# Nanobody substitutions against the head completion nuclease

The target, the head completion nuclease, presents a surface on which nonpolar side chains lie among polar and charged groups. A binder has to cover the former without burying the latter unpaired. All structures and binding outcomes here are computed predictions, and none comes from an assay.

Target sequence: MKFKQGIYIPKNPEKYIHSYTKMNEHTEYPVYRSSWELSFFKFCDYSPSITKWSSEPVGIKYFNPVKKRQSTYYPDAMIIRNDITFLIEIKPKSQLPGSNSKSSYDKLSAAVNEAKYNAAKSYCEANNMQFIILSDSFFKS

Starting nanobody (VHH): DVQLQESGGGLVQAGGSLRLSCAASGSNPFTFVGGWWRQAPGKEREFVARIIPGEDPYLADSVKGRFTISIDSAENTLALQMNRLKPEDTAVYYCFALRSGEYWGQGTQVTVSS

The predicted pose of the binder on its target:
Amino acid sequence: MKFKQGIYIPKNPEKYIHSYTKMNEHTEYPVYRSSWELSFFKFCDYSPSITKWSSEPVGIKYFNPVKKRQSTYYPDAMIIRNDITFLIEIKPKSQLPGSNSKSSYDKLSAAVNEAKYNAAKSYCEANNMQFIILSDSFFKS
Amino acid sequence: DVQLQESGGGLVQAGGSLRLSCAASGSNPFTFVGGWWRQAPGKEREFVARIIPGEDPYLADSVKGRFTISIDSAENTLALQMNRLKPEDTAVYYCFALRSGEYWGQGTQVTVSS
Repeated sequence: MKFKQGIYIPKNPEKYIHSYTKMNEHTEYPVYRSSWELSFFKFCDYSPSITKWSSEPVGIKYFNPVKKRQSTYYPDAMIIRNDITFLIEIKPKSQLPGSNSKSSYDKLSAAVNEAKYNAAKSYCEANNMQFIILSDSFFKS
Repeated sequence: DVQLQESGGGLVQAGGSLRLSCAASGSNPFTFVGGWWRQAPGKEREFVARIIPGEDPYLADSVKGRFTISIDSAENTLALQMNRLKPEDTAVYYCFALRSGEYWGQGTQVTVSS
């Protein structure tokens, strides 16, 4: 991967909510790990309809079918827009469940991602939230 | 989960108008974003328009000023108003929504004759 991790410093810090998950315990600002995450952080920061947002807001337990054990999944973001709370995952289409990818890496990632996303859907139902996966079509538009 | 169905396609003369509609079964899938993409014969599917509730619509440069996208939350429908149609707009038009994945309609044919 050619791009690097970095810290995104919000231009509208009043909108940003620091989460206290394990992923964020040593930084006051969100960490992006891909160019798509950086683009999404900018979208959250500058979008007037988004009133609050956070990065890696919560750990969700799921059974990892590849590792055969319980694991913890951290969705990429949470946003509040028009009084609706969305839990956000950013993922290439090739790694989504039901992908047509021929890569064995992508097939294994899709299986793990299916387990994560089923757990995320249940979490969102229990917390009056909507689970959203942003993929190629969102970032290429 | 969610099924999307397009309607409103057809044959129209250049300079004419069409209104595409996309109806959703089940819960409203357009709460985060709804959009339209199109695919002409021999070409890759290309972006046409999207709308994020509460924000200004975003349209491809090739259709700006001619197309308008909207969401009717009461009807759970996404619409694309297409004005001043050109032969280059001929394509299958696909409705698109984001939830726990990408949801696509089956497509509706738009044919613009010169």

Numbering is sequential along each chain, not an antibody scheme. Substitutions always refer to the binder, and each design is made from, and compared with, the best design so far. The starting nanobody has no reliably predicted binding position.

## E55N

E55 in CDR2, which has no established partner, becomes a shorter, neutral amide. E55N is predicted to render the binder less potent and is dropped. The placement stays uncertain, so contacts cannot explain the loss.

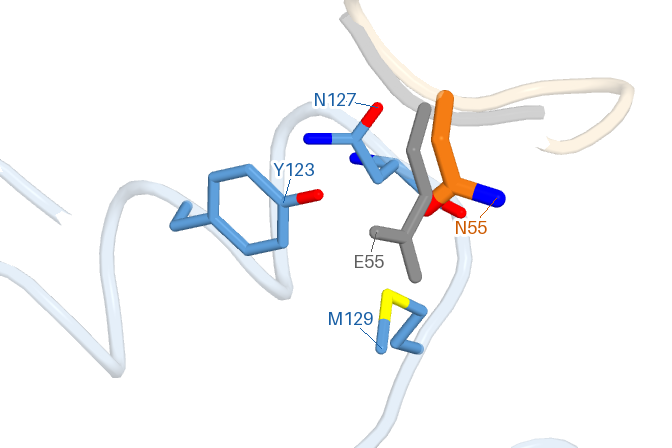
E55N near target Y123, N127 and M129, with the old binder overlaid on the new pose; close-ups show old side chains in gray, new in orange and target residues in blue. Throughout, dashed lines are the polar contacts of just the one model drawn; the text goes by what most predictions agree on, which may be fewer bonds.

## E102L

This substitution makes E102 in CDR3, also without a known contact, hydrophobic. What E102L does is reduce predicted binding, and it is not kept. No dependable interface emerges to show why.

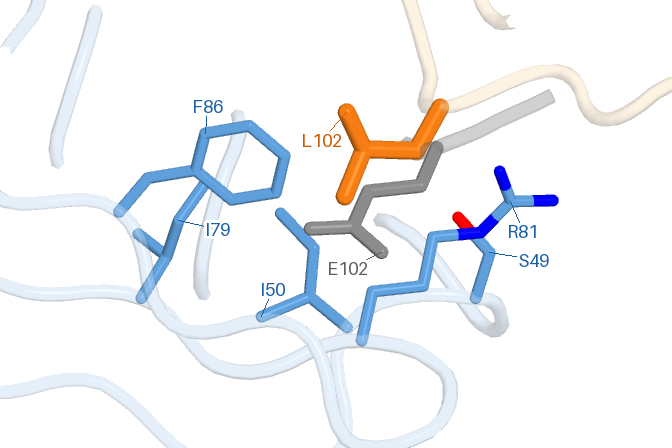
E102L near target I79, R81 and F86, with the old binder overlaid on the new pose.

## S100N + E102D

Two CDR3 residues without assignable partners change while staying polar. The computed effect is unfavorable, and the pair is discarded. The binder remains unplaced, and the two contributions cannot be separated.

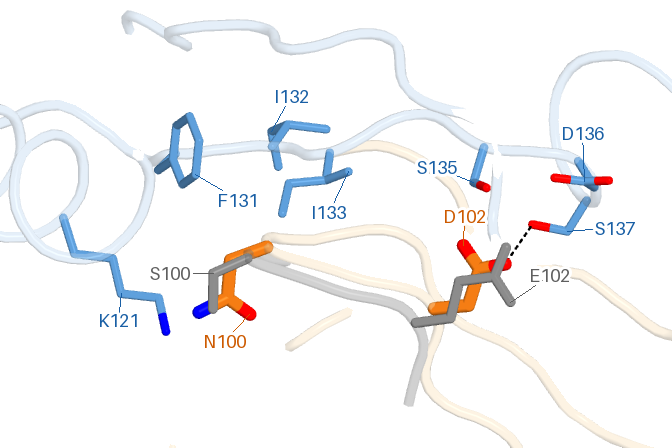
S100N + E102D with target K121, F131, I133 and S137.

## T31V

T31 in CDR1, with no defined contact, trades its hydroxyl for a methyl group. Against the best design so far, predicted binding is about equivalent, so T31 stays. The similar shapes may account for this, but the pose is unresolved.

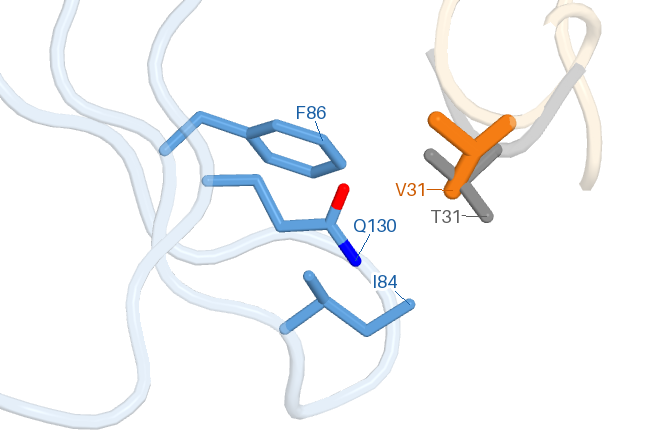
T31V with target I84, F86 and Q130.

## S100I

The small, polar S100, still without a known partner, becomes branched and nonpolar. S100I renders the binder less potent in the prediction and is set aside. The added bulk yields no reliable pose.

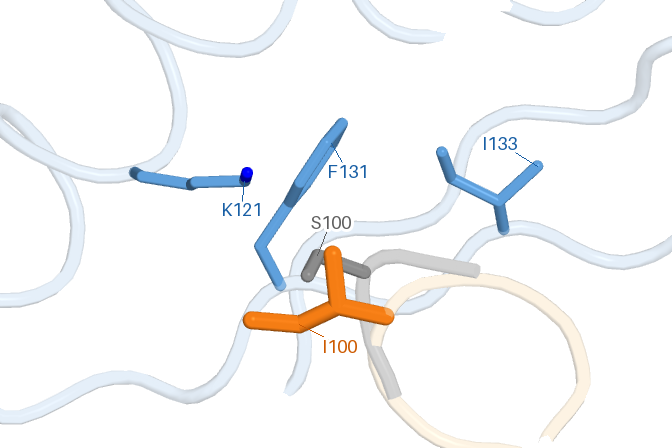
S100I with target K121, F131 and I133.

## P53S

P53 has no assigned contact, and serine removes its constraint on the CDR2 backbone. The substitution reduces computed binding, so proline is retained. A looser loop could be responsible, though no trustworthy complex supports that inference.

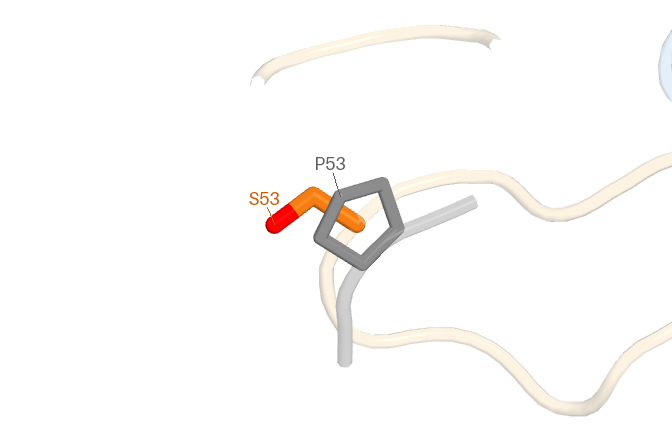
P53S, with the old binder overlaid on the new pose and no target residue close enough to draw.

## P53V + S100E

Valine replaces the same proline, and CDR3 gains an acid; neither original residue has a known partner. The predicted effect is unfavorable, and both are dropped. With the placement still doubtful, neither can be singled out.

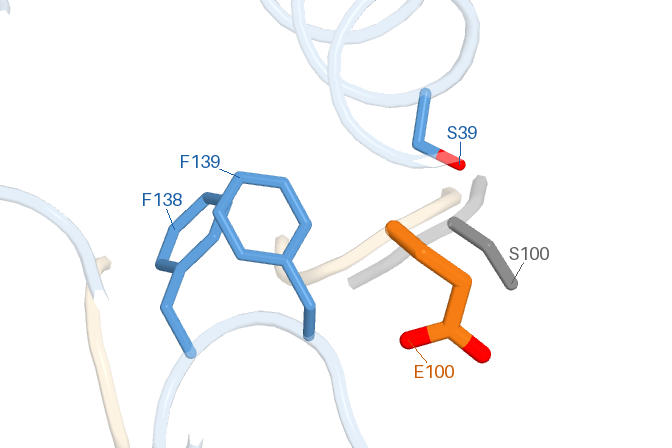
S100E near target S39, F138 and F139, with the old binder overlaid on the new pose.

## S100L

Leucine offers a differently branched hydrophobe in place of S100, whose contacts remain undefined. Modelled binding is weaker than for the best design so far, which remains the starting nanobody. Again, no credible interface explains the result.

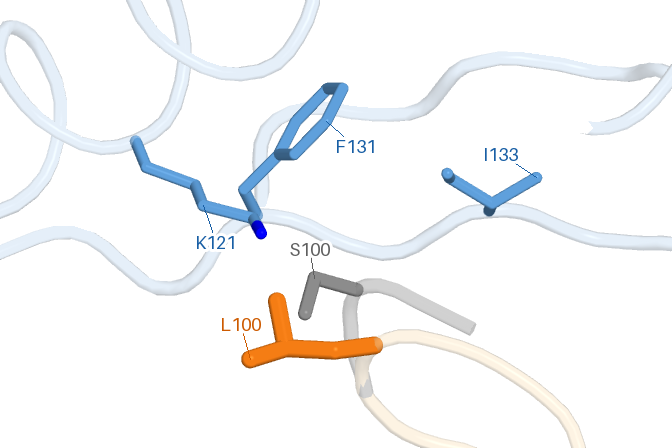
S100L with target K121, F131 and I133.

## E55D + L98I + G101R

This design shortens the CDR2 acid, moves a branch point in CDR3 and replaces a CDR3 glycine with arginine. None of the old residues has an established contact. Together, the substitutions are predicted to render the binder far more potent, and all three are carried forward.

A defined interface appears. Binder D55 hydrogen-bonds to target S47 and S49, including the S49 backbone, and binder I98 rests against target F138. Binder R101 has no consistent partner. A short carboxylate plausibly suits the serine-bearing loop, and isoleucine the aromatic ring, but this design isolates neither contribution.

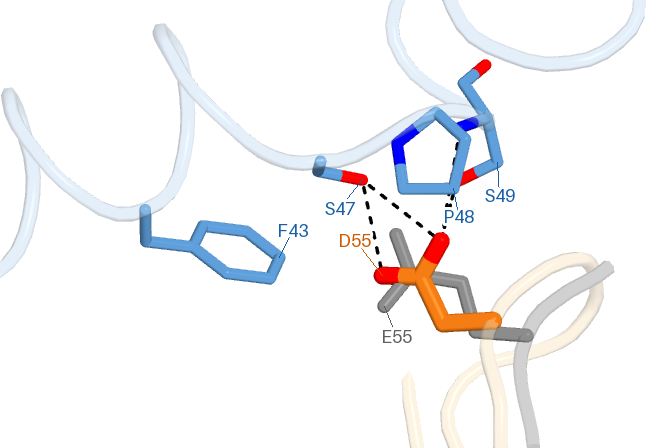
E55D with target F43, S47, P48 and S49.

## R99Q

R99 in CDR3 forms a main-chain hydrogen bond with the backbone of target I133. Glutamine leaves predicted binding essentially as it was and is not adopted. The bond persists, probably because it needs no particular side chain.

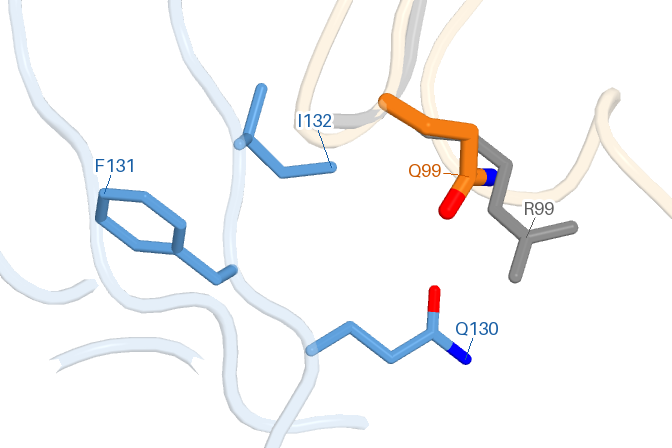
R99Q with target Q130, F131 and I132.

## Y58V

Y58 in CDR2 only grazes target S141. The computed effect of Y58V is favorable, making this the best design so far. V58 has no persistent target contact, so the ring appears dispensable, but the contacts do not explain the gain.

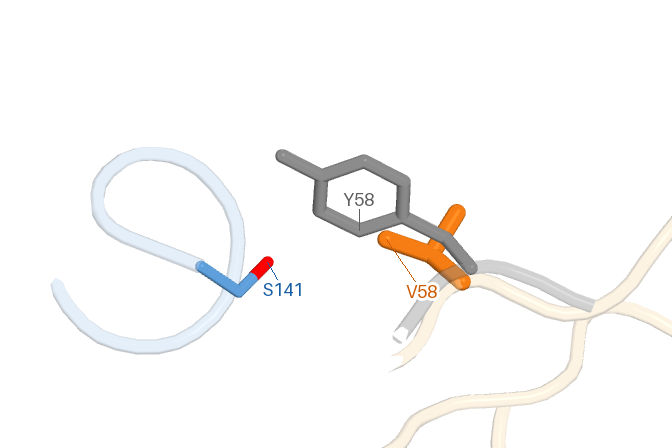
Y58V with target S141.

## I52V + D56P

In CDR2, I52 lies against target F43, R81 and F138, while D56 has no stable partner. With both replaced, predicted binding is stronger than for the best design so far, and the pair is kept.

Binder V52 retains target F43 and R81 but loses F138. Binder P56 meets target P48, and binder D55 now also nestles against target S47. Proline may add nonpolar contact while steadying the loop around D55, although its share of the gain is not isolated.

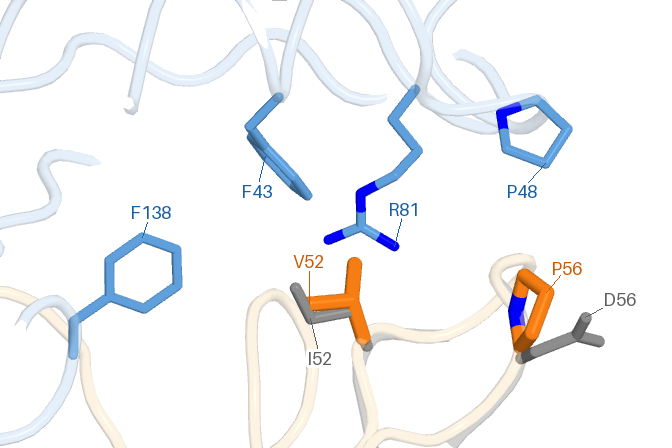
I52V + D56P with target F43, P48, R81 and F138.

## E102D

Binder E102 hydrogen-bonds to target S137. Shortening it renders the binder neither more nor less potent in the model, and glutamate stays. D102 keeps the bond, and binder F96 gains contact with the same serine. Either acid apparently reaches this partner.

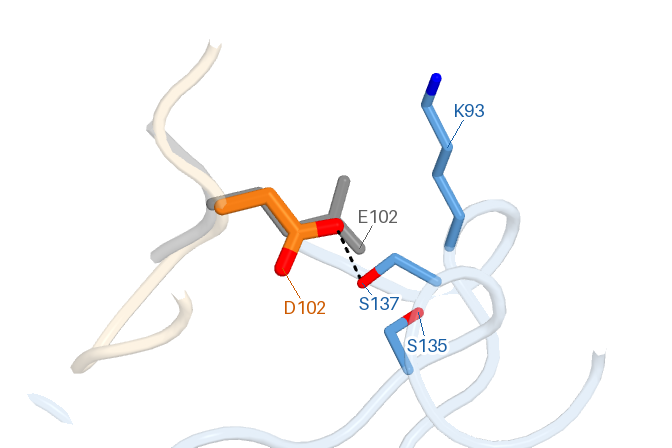
E102D with target K93, S135 and S137.

## R50Q

R50 in CDR2 hydrogen-bonds to target S141. What R50Q does is reduce predicted binding, so it is rejected. Q50 merely brushes target F138 and K140. Binder W37 gains contact with target K140, but the backbone of binder P53 loses its hydrogen bond to target R81. Arginine's reach and donor groups probably serve the target's C-terminal end better than a shorter amide does.

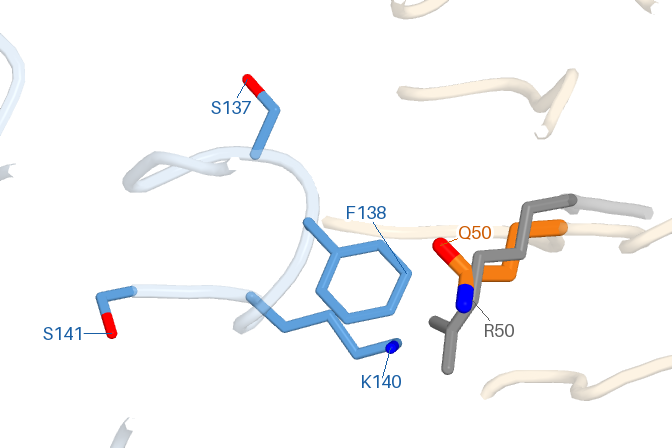
R50Q with target S137, F138, K140 and S141.

## V33A

V33 in CDR1 makes no lasting contact with the target. The predicted effect of trimming it to alanine is favorable, and A33 is carried forward.

Binder A33 now touches target F138, binder F32 gains target R81 and F138, and binder W37 hydrogen-bonds to the backbone of target S137. Three contacts disappear, each given binder first: T31 with Q130, F32 with F86, and F47 with S141. The smaller side chain probably lets the binder settle closer around target F138.

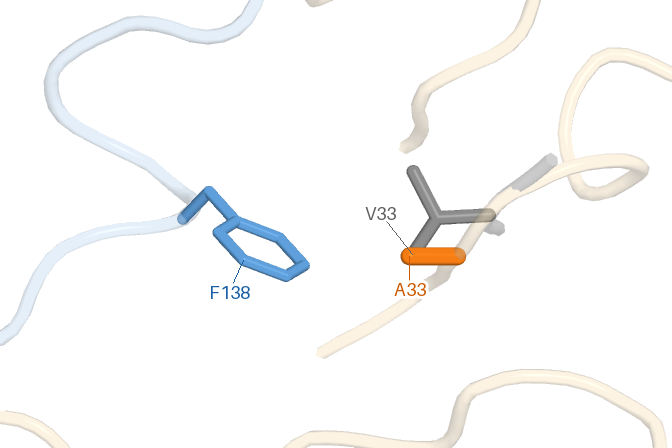
V33A with target F138.

## I98V + S100N

Binder I98 sits against target L134 and F138, while binder S100 pairs with target I133 backbone to backbone. Against the best design so far, computed binding is about equivalent, and neither substitution is kept.

V98 only lightly contacts target I132, L134 and S137, and N100 preserves the main-chain bond. Valine seems tolerated despite its looser fit, although compensation by asparagine cannot be excluded.

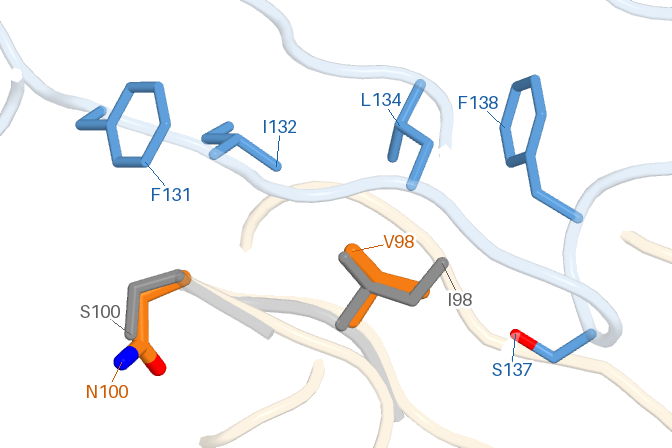
I98V + S100N with target F131, I132, L134, S137 and F138.

## S100R

Arginine places a long, charged side chain at binder S100, whose backbone bonds to target I133. It renders the binder no more or less potent in the prediction, and serine stays. The bond survives, suggesting that in this pose the main chain matters most. The earlier losses at this position came without a settled pose and remain unexplained.

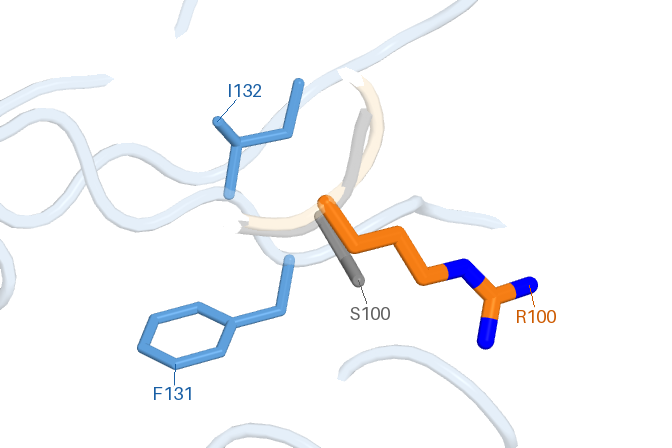
S100R with target F131 and I132.

## I98L

Binder I98, in contact with target L134 and F138, reverts to the starting leucine. This substitution sharply reduces predicted binding and is discarded.

L98 keeps target F138 but loses L134. Binder F32, A33 and W37 lose target R81, F138 and F139, respectively, while binder F32 and F47 return to target F86 and S141. Leucine thus undoes much of the rearrangement seen with V33A. Because isoleucine and valine both branch at the β-carbon, shape probably matters more here than hydrophobicity alone.

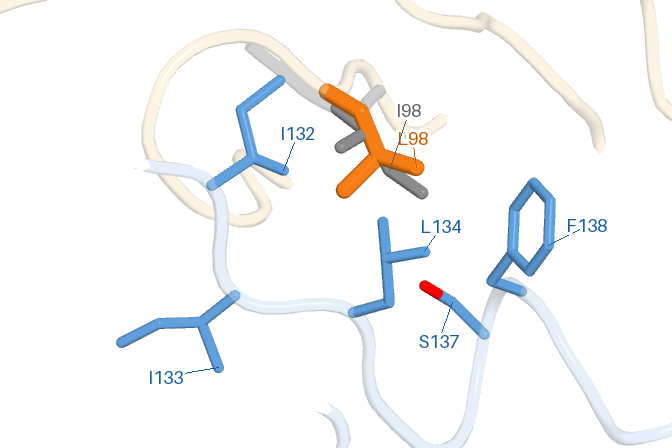
I98L with target I132, I133, L134, S137 and F138.

## The final design

The best design overall carries V33A + I52V + E55D + D56P + Y58V + L98I + G101R. It has a confidently modelled interface and is predicted to bind far better than the start.

Final sequence: DVQLQESGGGLVQAGGSLRLSCAASGSNPFTFAGGWWRQAPGKEREFVARIVPGDPPVLADSVKGRFTISIDSAENTLALQMNRLKPEDTAVYYCFAIRSREYWGQGTQVTVSS

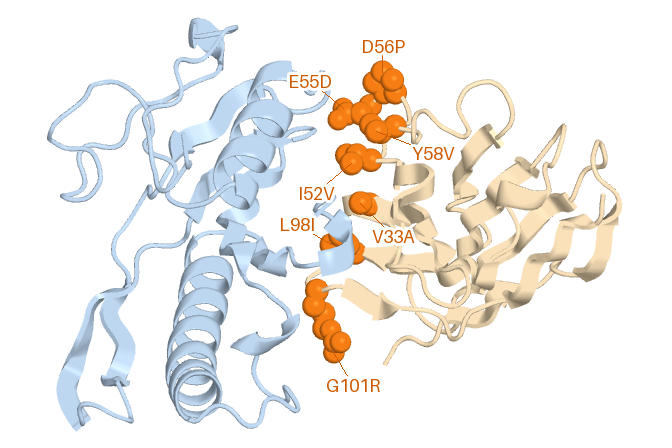
The final complex, with the target in pale blue, the binder in pale orange and side chains that differ from the start as orange spheres.

## What this target wants from a binder

The predictions favor close nonpolar packing around target F138. Binder F32 spreads its ring across target F43, I79, R81, I132, L134 and F138, though it is never varied here. Beside it, the favored arrangement has a small residue at binder position 33 and a β-branched one at 98, with isoleucine the best supported. Framework W37 of the binder covers target S137, F139 and K140.

Polar contacts surround this core. The predictions favor arginine at binder position 50, which finally bonds to the target F138 backbone, and accept either acid at 102 for target S137. Binder D55 and P56 fit the target S47–S49 loop and V52 meets target F43, although each arrives with other substitutions. Binder T31 and P53 bond to target R81 through their backbones, as S100 does to target I133.

The clearest things to avoid are leucine at binder position 98, glutamine at 50, valine in place of A33 and tyrosine in place of V58. Once the pose is established, the polar substitutions tried at 99 and 100 bring no predicted gain.